# Fitting a minibinder to an Actinomadura homing endonuclease

This site poses a mixed chemical problem. It is rich in arginine and lysine, whose charges need water or polar partners, yet it also presents methionines and aromatic rings that favor burial. The target is a LAGLIDADG domain-containing homing endonuclease protein from Actinomadura, and the binder is a helical miniprotein of 68 residues. All structures and outcomes here are computed predictions, and none comes from an experiment.

Target sequence: MTVRPPVPPFSERDYTRGLVDADGSLGFTARGYPFIGFTTASSAMIEYFCEKVFEVTGRQRVVNRNKRDGVYNLMVTMEAALEMADWMYYKDCLALERKAARAVSISTWSRPPGMRARSARRRWTEAEDAAIWSMTIPDAAQSLGRTEKSIQMRRWMLQGTHGKQPGASR

Starting binder: MSEINKEFMEAMRNGDLERMVELFEEMSSSQEMQLEIDLYDAGLADDEDIDDLYEAMKEHGLYIEEDQ

Predicted starting complex, target first:
């Protein structure tokens, strides 16, 4: 892929907004959760977009290239989507009308009462990783102050990172 | 929600990483994006869980012949 961002100086807010206007999506899930997505076949472009997401929101996303169509996806949700929307679609910017309207909706979204709080992502410790193998999932969840789904996911991740050999599956 | 996403979520509940990779490799980029949306909607992942999931799948052979 030969498409690359311009050489500085340039307005990164305007440039990134242009990328979303052309190849991005803004919206809400069926339950009303905001998201911004960006797709491209260019590794340089997805790395650039990922970098801006990190700089604006602090959210570092894993880059994925689809094997079947060679396209990269990046998505940000919740408060990160709000922050990106506000940064890209500032007052009086030049934008596609439909996208700008959606960006306004996203930037004014607030987490409903009763929804799981925005995670500051409590990092797993070595002690916690060891503990989840020595108890039942309900007991680990209660003991560690994490959800049962979080325990199940962590066990799965630790099993994958500990037990995989090159070529173990496809 | 699509059938492949239901199967993925069931594999995820069961910790079946090999099945998850099989299903994910059958998805187009559009289906992958929809899967993320559906995972958020179902409450099965939040914040950085999706990133951890993709890293685990990569270590289990997803995209093994792909970009770095």
């Amino acid at each position: 892929m030969t498409v690359r961002p311009p050489v500085p100086p340039f307005s990164e807010r305007d440039y990134t907004r242009g990328l979303v206007d052309a190849d991005g999506s803004l919206g809400f899930t069926a339950r009303g959760y905001p998201f911004i997505g960006f797709t491209t076949a260019s590794s340089a472009m997805i790395e650039y977009f990922c970098e801006k997401v990190f700089e604006v929101t602090g959210r570092q996303r894993v880059v994925n290239r689809n094997k079947r169509d060679g396209v990269y996806n990046l998505m940000v949700t919740m408060e990160a989507a709000l922050e990106m929307a506000d940064w890209m679609y500032y007052k009086d910017c030049l934008a596609l009308e439909r996208k700008a309207a959606r960006a306004v909706s996203i930037s004014t979204w607030s987490r409903p009462p009763g929804m799981r709080a925005r995670s500051a992502r409590r990092r797993w410790t070595e002690a916690e990783d060891a503990a989840i193998w020595s108890m039942t999932i309900p007991d680990a969840a209660q003991s560690l102050g994490r959800t049962e789904k979080s325990i199940q996911m962590r066990r799965w991740m630790l099993q994958g990172t500990h037990g995989k050999q090159p070529g173990a599956s496809r | 929600m699509s059938e492949i996403n239901k199967e993925f979520m069931e594999a995820m509940r069961n910790g079946d990483l090999e099945r998850m990779v099989e299903l994910f490799e059958e998805m187009s980029s559009s289906q992958e994006m929809q899967l993320e949306i559906d995972l958020y909607d179902a409450g099965l992942a939040d914040d950085e869980d999706i990133d951890d999931l993709y890293e685990a799948m990569k270590e289990h052979g997803l995209y093994i012949e792909e970009d770095q």

Each round mutates the working design, meaning the best binder so far. Mutated residues always belong to the binder, and their contact partners to the target.

## Round 1: p.Asp16Tyr/p.Asp67Asn

Both aspartates lie in loops. Asp16 has no lasting partner, while Asp67 hydrogen-bonds to target Tyr72. Computed binding is essentially unchanged, so the working design stays. Neither Tyr16 nor Asn67 holds a contact, and the pose shifts. The bond to Tyr72 appears dispensable, or is offset elsewhere.

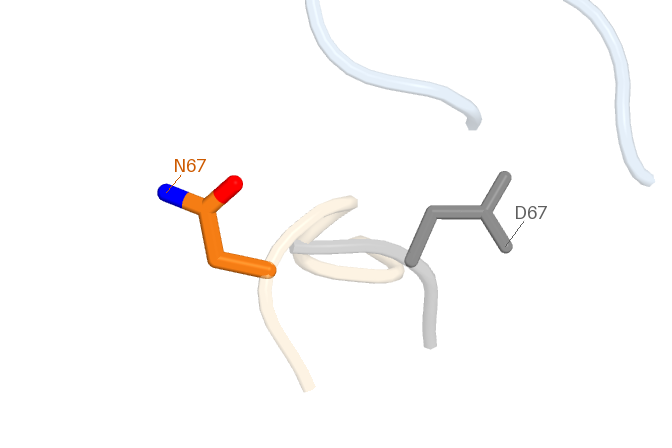
Close-up of p.Asp67Asn, with the old side chain gray and the new one orange; target residues, blue in other close-ups, are too distant to draw. In every panel, a dashed line is a polar contact in that particular model; the discussion ignores those that don't recur across predictions.

## Round 2: p.Met12Tyr/p.Glu32Gln

Met12 in helix 1 rests against target Met153, and Glu32 in helix 3 hydrogen-bonds to Asn66. Computed binding goes up, and both mutations are kept. In a shifted pose, Tyr12 lies against target Lys149 and bonds to it through the binder backbone, while Gln32 retains the Asn66 bond. An aromatic ring may suit lysine's hydrocarbon stem, but neither mutation is tested alone.

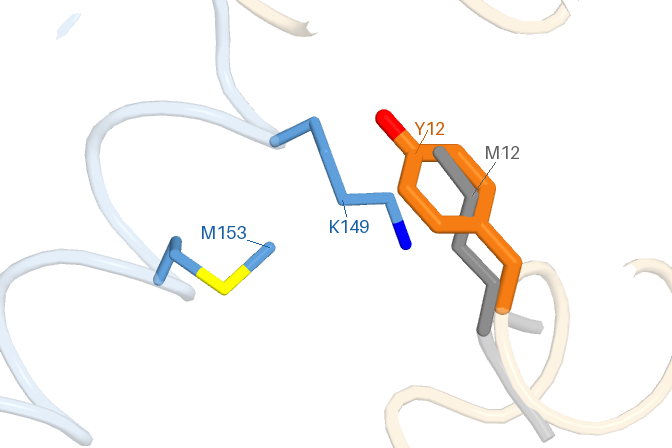
The p.Met12Tyr mutation beside target Lys149 and Met153.

## Round 3: p.Glu18Gln/p.Tyr40Glu

Glu18 in helix 2 grazes target Trp156. Tyr40 in helix 3 covers Met75, Thr77 and Met78, hydrogen-bonding to the threonine. Computed binding goes down sharply, and the pair is dropped. The variant cannot be placed reliably on the target. A plausible cause is that Glu40 puts a water-seeking charge on a largely nonpolar patch.

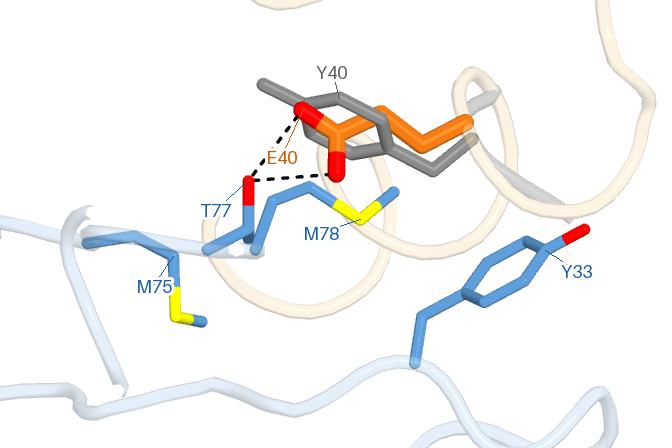
The p.Tyr40Glu mutation with target Tyr33, Met75, Thr77 and Met78.

## Round 4: p.Asp41Tyr/p.Glu55Trp

Asp41 in helix 3 hydrogen-bonds to target Thr29 and the backbone of Ala30 and Arg31. Glu55 in helix 4 leans on Met157. With both made aromatic, computed binding goes down steeply, and neither is kept. No dependable pose emerges. Tyrosine probably cannot reproduce a compact carboxylate's bonds to that loop, though the bulk of Trp55 could also interfere.

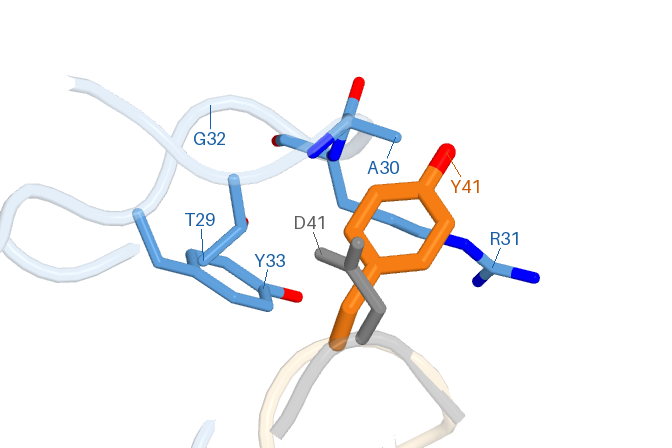
The p.Asp41Tyr mutation beside target Thr29 through Tyr33.

## Round 5: p.Glu25Ser/p.Ile37Thr/p.Tyr40Asp

Glu25 in helix 2 skims target Arg68. In helix 3, Ile37 sits on Thr29, Phe35 and Met75, next to the patch under binder Tyr40. Computed binding goes down by a large margin, so the working design stands. The binding geometry is uncertain, but Thr37 and Asp40 likely strip helix 3 of nonpolar surface that meets the target's strands.

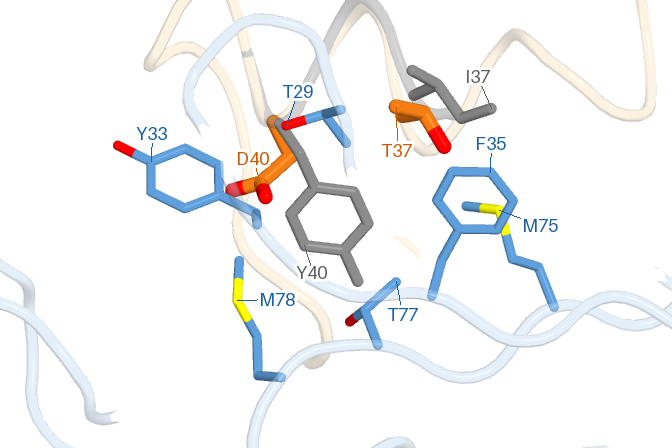
The p.Ile37Thr/p.Tyr40Asp mutations with target Thr29, Phe35, Met75, Thr77 and Met78.

## Round 6: p.Tyr40Ile/p.Glu59Ala

Tyr40 still covers target Met75, Thr77 and Met78, and Glu59 in helix 4 touches Met157. Here computed binding goes up, and both mutations join the working design. Ile40 rests on Thr77 without a hydrogen bond, and Ala59 meets Met157 and Gly160. Together with the acidic variants, this suggests that position 40 needs nonpolar bulk more than a hydroxyl. Alanine may also let helix 4 sit closer.

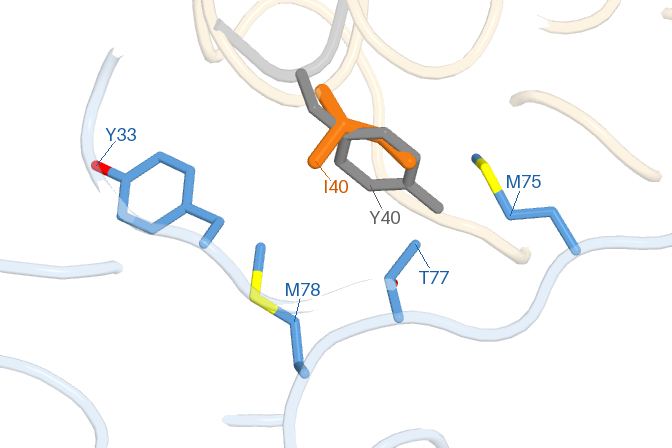
The p.Tyr40Ile mutation with target Tyr33, Met75, Thr77 and Met78.

## Round 7: p.Met33Phe/p.Asp49Glu/p.His60Asn

Met33 in helix 3 lies over target Gly37, Thr39 and Asn73. In helix 4, Asp49 forms a salt bridge with Arg116, and His60 hydrogen-bonds to Trp156 and Gly160. Computed binding goes up, and all three carry forward.

Phe33 spans target Phe35, Gly37, Asn73 and Met75, plausibly filling the space above the glycine. Glu49 keeps the salt bridge and reaches Thr147 and Lys149, while Asn60 bonds to the Trp156 backbone. Their separate contributions are unknown.

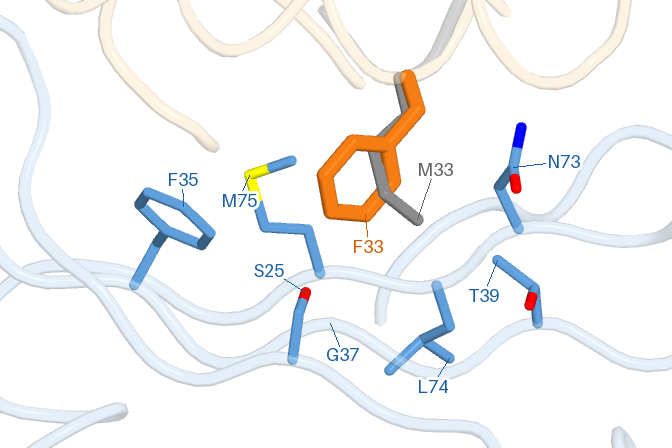
The p.Met33Phe mutation over target Phe35, Gly37, Thr39, Asn73 and Met75.

## Round 8: p.Leu17Ile/p.Glu36Gln/p.Ile50Phe

Leu17 in helix 2 touches target Trp156. Glu36 in helix 3 pairs with Arg61 and lies on Met75, while Ile50 in helix 4 brushes Arg61. Computed binding goes down, and the set is discarded. Ile17 meets Met153 and Trp156, Gln36 keeps only Met75, and Phe50 finds no steady partner. The lost salt bridge may contribute, but contacts also change elsewhere.

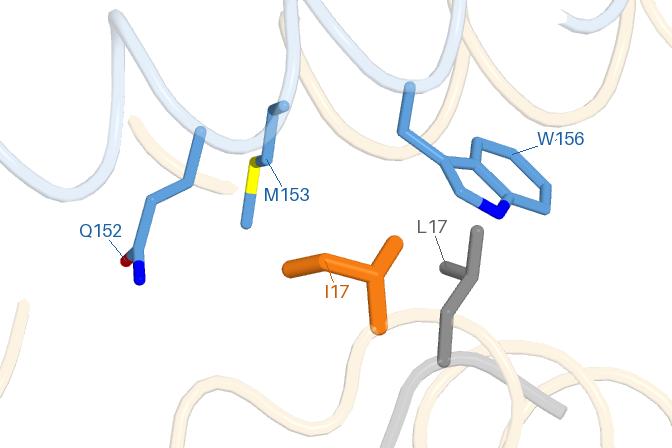
The p.Leu17Ile mutation near target Gln152, Met153 and Trp156.

## Round 9: p.Glu7Gln/p.Ile50Phe

Glu7 in helix 1 has no stable contact, and Ile50 only brushes target Arg61. Computed binding stays about level, and neither mutation is adopted. Gln7 remains unengaged, and Phe50 is as marginal as isoleucine. Phenylalanine alone therefore seems unlikely to explain round 8.

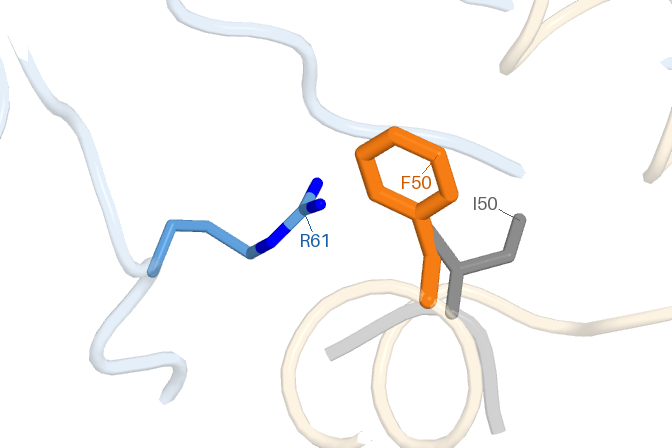
The p.Ile50Phe mutation beside target Arg61.

## Round 10: p.Ser28His/p.Asp51Trp

The backbone of loop residue Ser28 bonds to target Asn66. Asp51 in helix 4 pairs with Arg61 and bonds to the Val62 backbone. Computed binding goes down, leaving the working design as it is. His28 lies against Arg68 and Trp51 against Arg61 and Val76, while binder Glu36 also loses its bridge to Arg61. Ring packing apparently fails to repay the lost polar bonds.

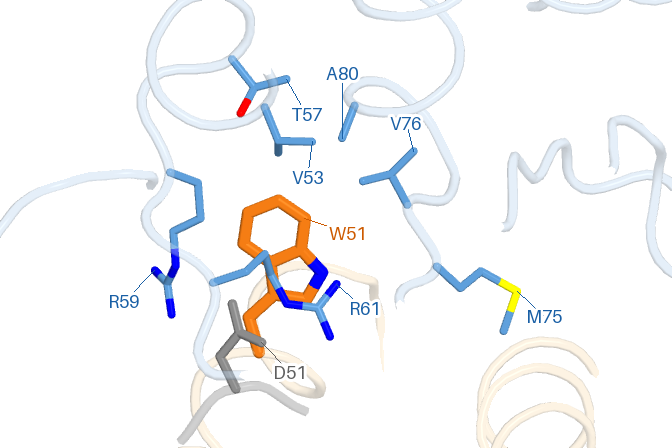
The p.Asp51Trp mutation among target Arg59, Arg61, Met75 and Val76.

## Round 11: p.Leu17Ile/p.Glu36Gln/p.Lys58Arg

Leu17 touches target Trp156, Glu36 engages Arg61 and Met75, and Lys58 in helix 4 has no regular partner. With this combination computed binding goes up, giving a new working design. Ile17 stays on Trp156, and Gln36 again gives up the salt bridge. Arg58 reaches Val62 and hydrogen-bonds to the Val63 backbone. Since round 8 shares the first two mutations, arginine's long reach is the likeliest source of the gain, although it is not tested alone.

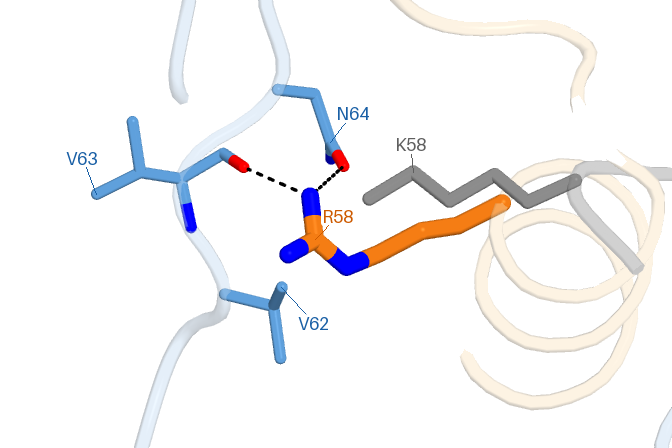
The p.Lys58Arg mutation alongside target Val62, Val63 and Asn64.

## Round 12: p.Ala56Val/p.Leu62Phe

Ala56 in helix 4 nestles among target Met153, Trp156 and Met157, and loop residue Leu62 also touches Trp156. Computed binding goes down markedly, and both mutations are rejected. Val56 keeps the same neighbors, whereas Phe62 leaves the tryptophan and merely skims Asn64, Arg65 and Lys67. Branched valine may crowd a tight junction, and losing leucine's packing may add to the cost.

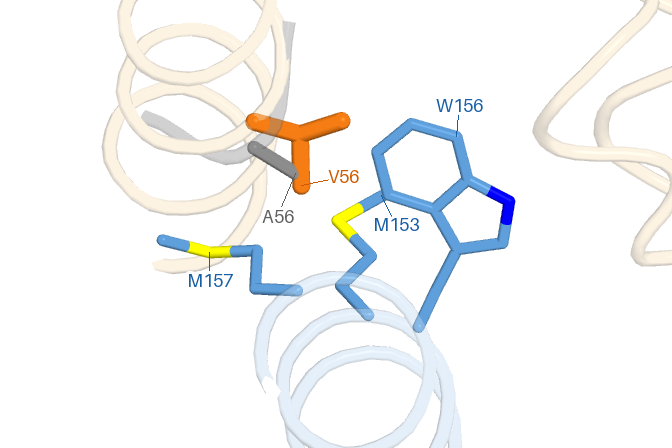
The p.Ala56Val mutation against target Met153, Trp156 and Met157.

## Round 13: p.Ile40Tyr/p.Glu49Asp/p.Asn60His

These mutations restore starting residues. In the working design, Ile40 now touches target Tyr33 and Met78, Glu49 bonds to Thr147, and Asn60 bonds to Trp156. Computed binding goes down sharply, so the reversions are dropped. Tyr40 meets Thr77 and Met78, Asp49 retains Thr147, and His60 adds Gln159 and Gly160. These contacts do not explain so large a loss.

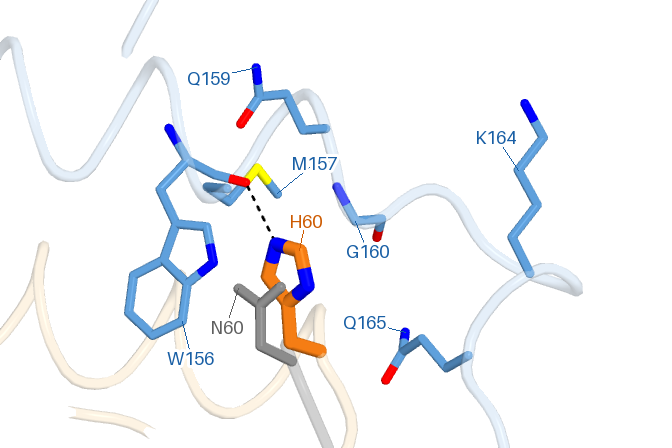
The p.Asn60His mutation near target Trp156, Gln159 and Gly160.

## Round 14: p.Glu49Arg/p.Glu65Ile

Glu49 bonds to target Thr147, while loop residue Glu65 has no consistent partner. Computed binding goes down heavily, and neither change is retained. Arg49 loses steady contact, Ile65 grazes Arg61, and the pose shifts, parting binder Tyr12 from target Lys149. Repulsion between Arg49 and the target's nearby Arg116 and Lys149 is a reasonable explanation.

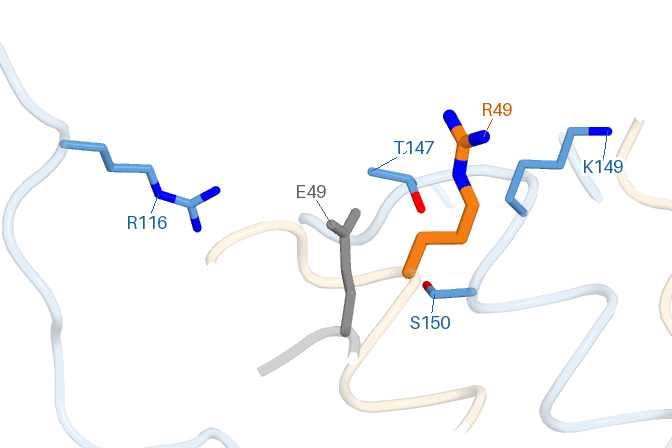
The p.Glu49Arg mutation with target Arg116, Thr147, Lys149 and Ser150.

## Round 15: p.Asp47Glu/p.Glu49Gln/p.Glu66Pro

Asp47 in helix 4 touches target Met78 and pairs with Arg111, close to the like-charged Glu79. Glu49 bonds to Thr147, and loop residue Glu66 brushes Arg65 and Tyr72. Computed binding goes down, and the variant is set aside. Glu47 keeps the same partners, Gln49 keeps the hydrogen bond but not the packing, and Pro66 is unengaged. Removing negative charge near a basic surface may be the cost.

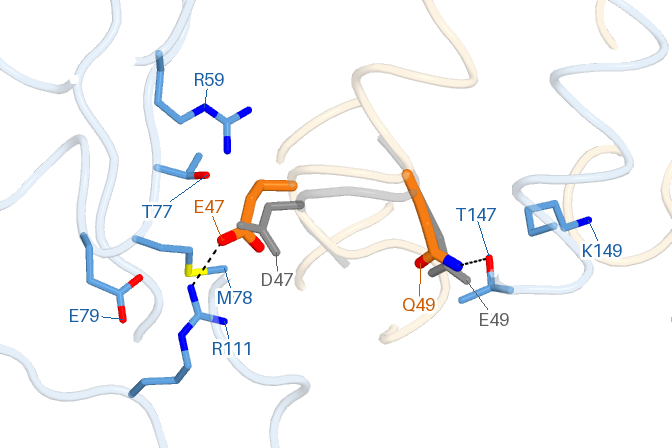
The p.Asp47Glu/p.Glu49Gln mutations with target Met78, Glu79, Arg111 and Thr147.

## Round 16: p.Asp41Glu/p.Glu55Arg

Asp41 grips target Thr29, Ala30 and Arg31, while Glu55 pairs with Arg154 and rests on Met157. Computed binding goes down, so the working design holds. Glu41 preserves the hydrogen bonds and adds a salt bridge to Arg31. Arg55 loses both partners and lies on Val62, near the positive Arg121. The charge reversal is the likelier culprit, though the longer Glu41 could disturb helix 3 packing.

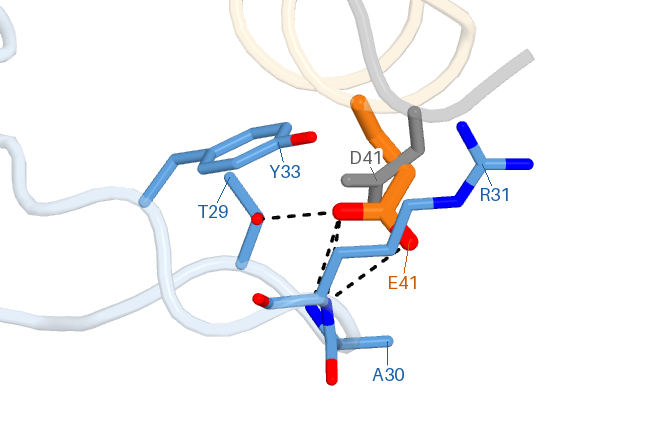
The p.Asp41Glu mutation beside target Thr29, Ala30, Arg31 and Tyr33.

## Round 17: p.Arg13Lys/p.Asp47His

Arg13 in helix 1 scarcely reaches target Lys149, and Asp47 pairs with Arg111 near Glu79. Computed binding goes down, and the pair is not kept. Lys13 remains peripheral, while His47 lies against Thr77, Met78 and Arg118 with no salt bridge. Pairing with Arg111 appears to be worth more than relief from Glu79.

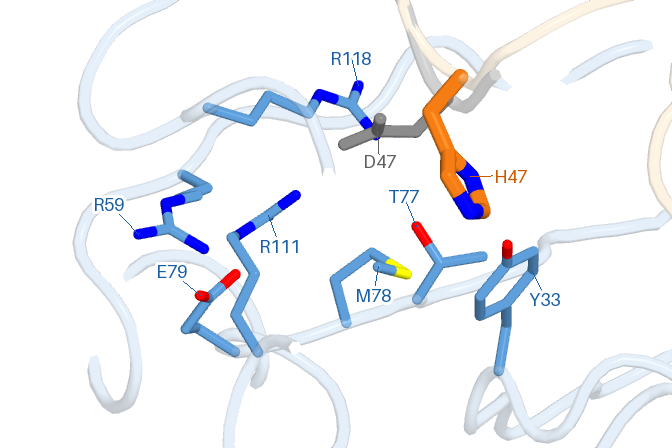
The p.Asp47His mutation among target Thr77, Met78, Glu79, Arg111 and Arg118.

## What this target wants from a binder

The best design overall comes from round 11. Its computed binding is far above that of the starting binder, and its interface is predicted with confidence. It carries p.Met12Tyr/p.Leu17Ile/p.Glu32Gln/p.Met33Phe/p.Glu36Gln/p.Tyr40Ile/p.Asp49Glu/p.Lys58Arg/p.Glu59Ala/p.His60Asn.

Final binder: MSEINKEFMEAYRNGDIERMVELFEEMSSSQQFQLQIDLIDAGLADDEEIDDLYEAMRANGLYIEEDQ

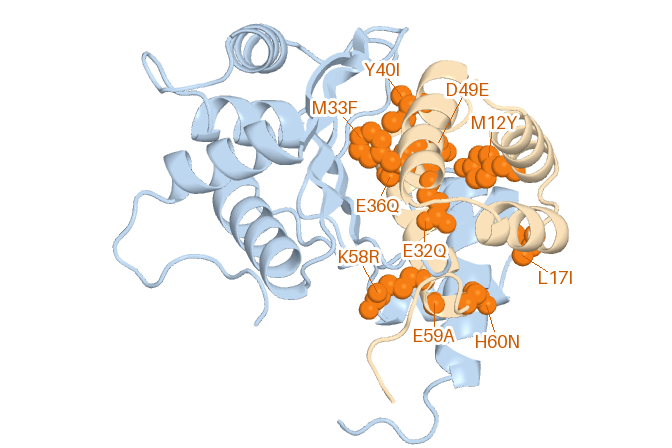
The final complex, with the target pale blue, the binder pale orange and side chains that differ from the start as orange spheres.

The predictions favor nonpolar cover for two target patches, although grouped mutations make each positional preference an inference. On the target's strands, binder Phe33, Ile37 and Ile40 supply aromatic and branched side chains around Phe35 and Met75. On the target helix bearing Met153, Trp156 and Met157, the favored binder places small alanines at 56 and 59, flanked by aliphatic Ile17 and Leu62.

Around these patches, the predictions favor acids: Asp41 for the target backbone at Ala30 and Arg31, Glu49 beside target Thr147, and Asp47, Asp51 and Glu55 opposite target arginines. Binder Tyr12, Arg58 and Asn60 add packing and hydrogen bonds at the edges.

The predictions argue against acids at binder position 40, a polar residue at 37, large rings at 41 or 51, added bulk at 56 and 62 together, and positive charge at 49 or 55.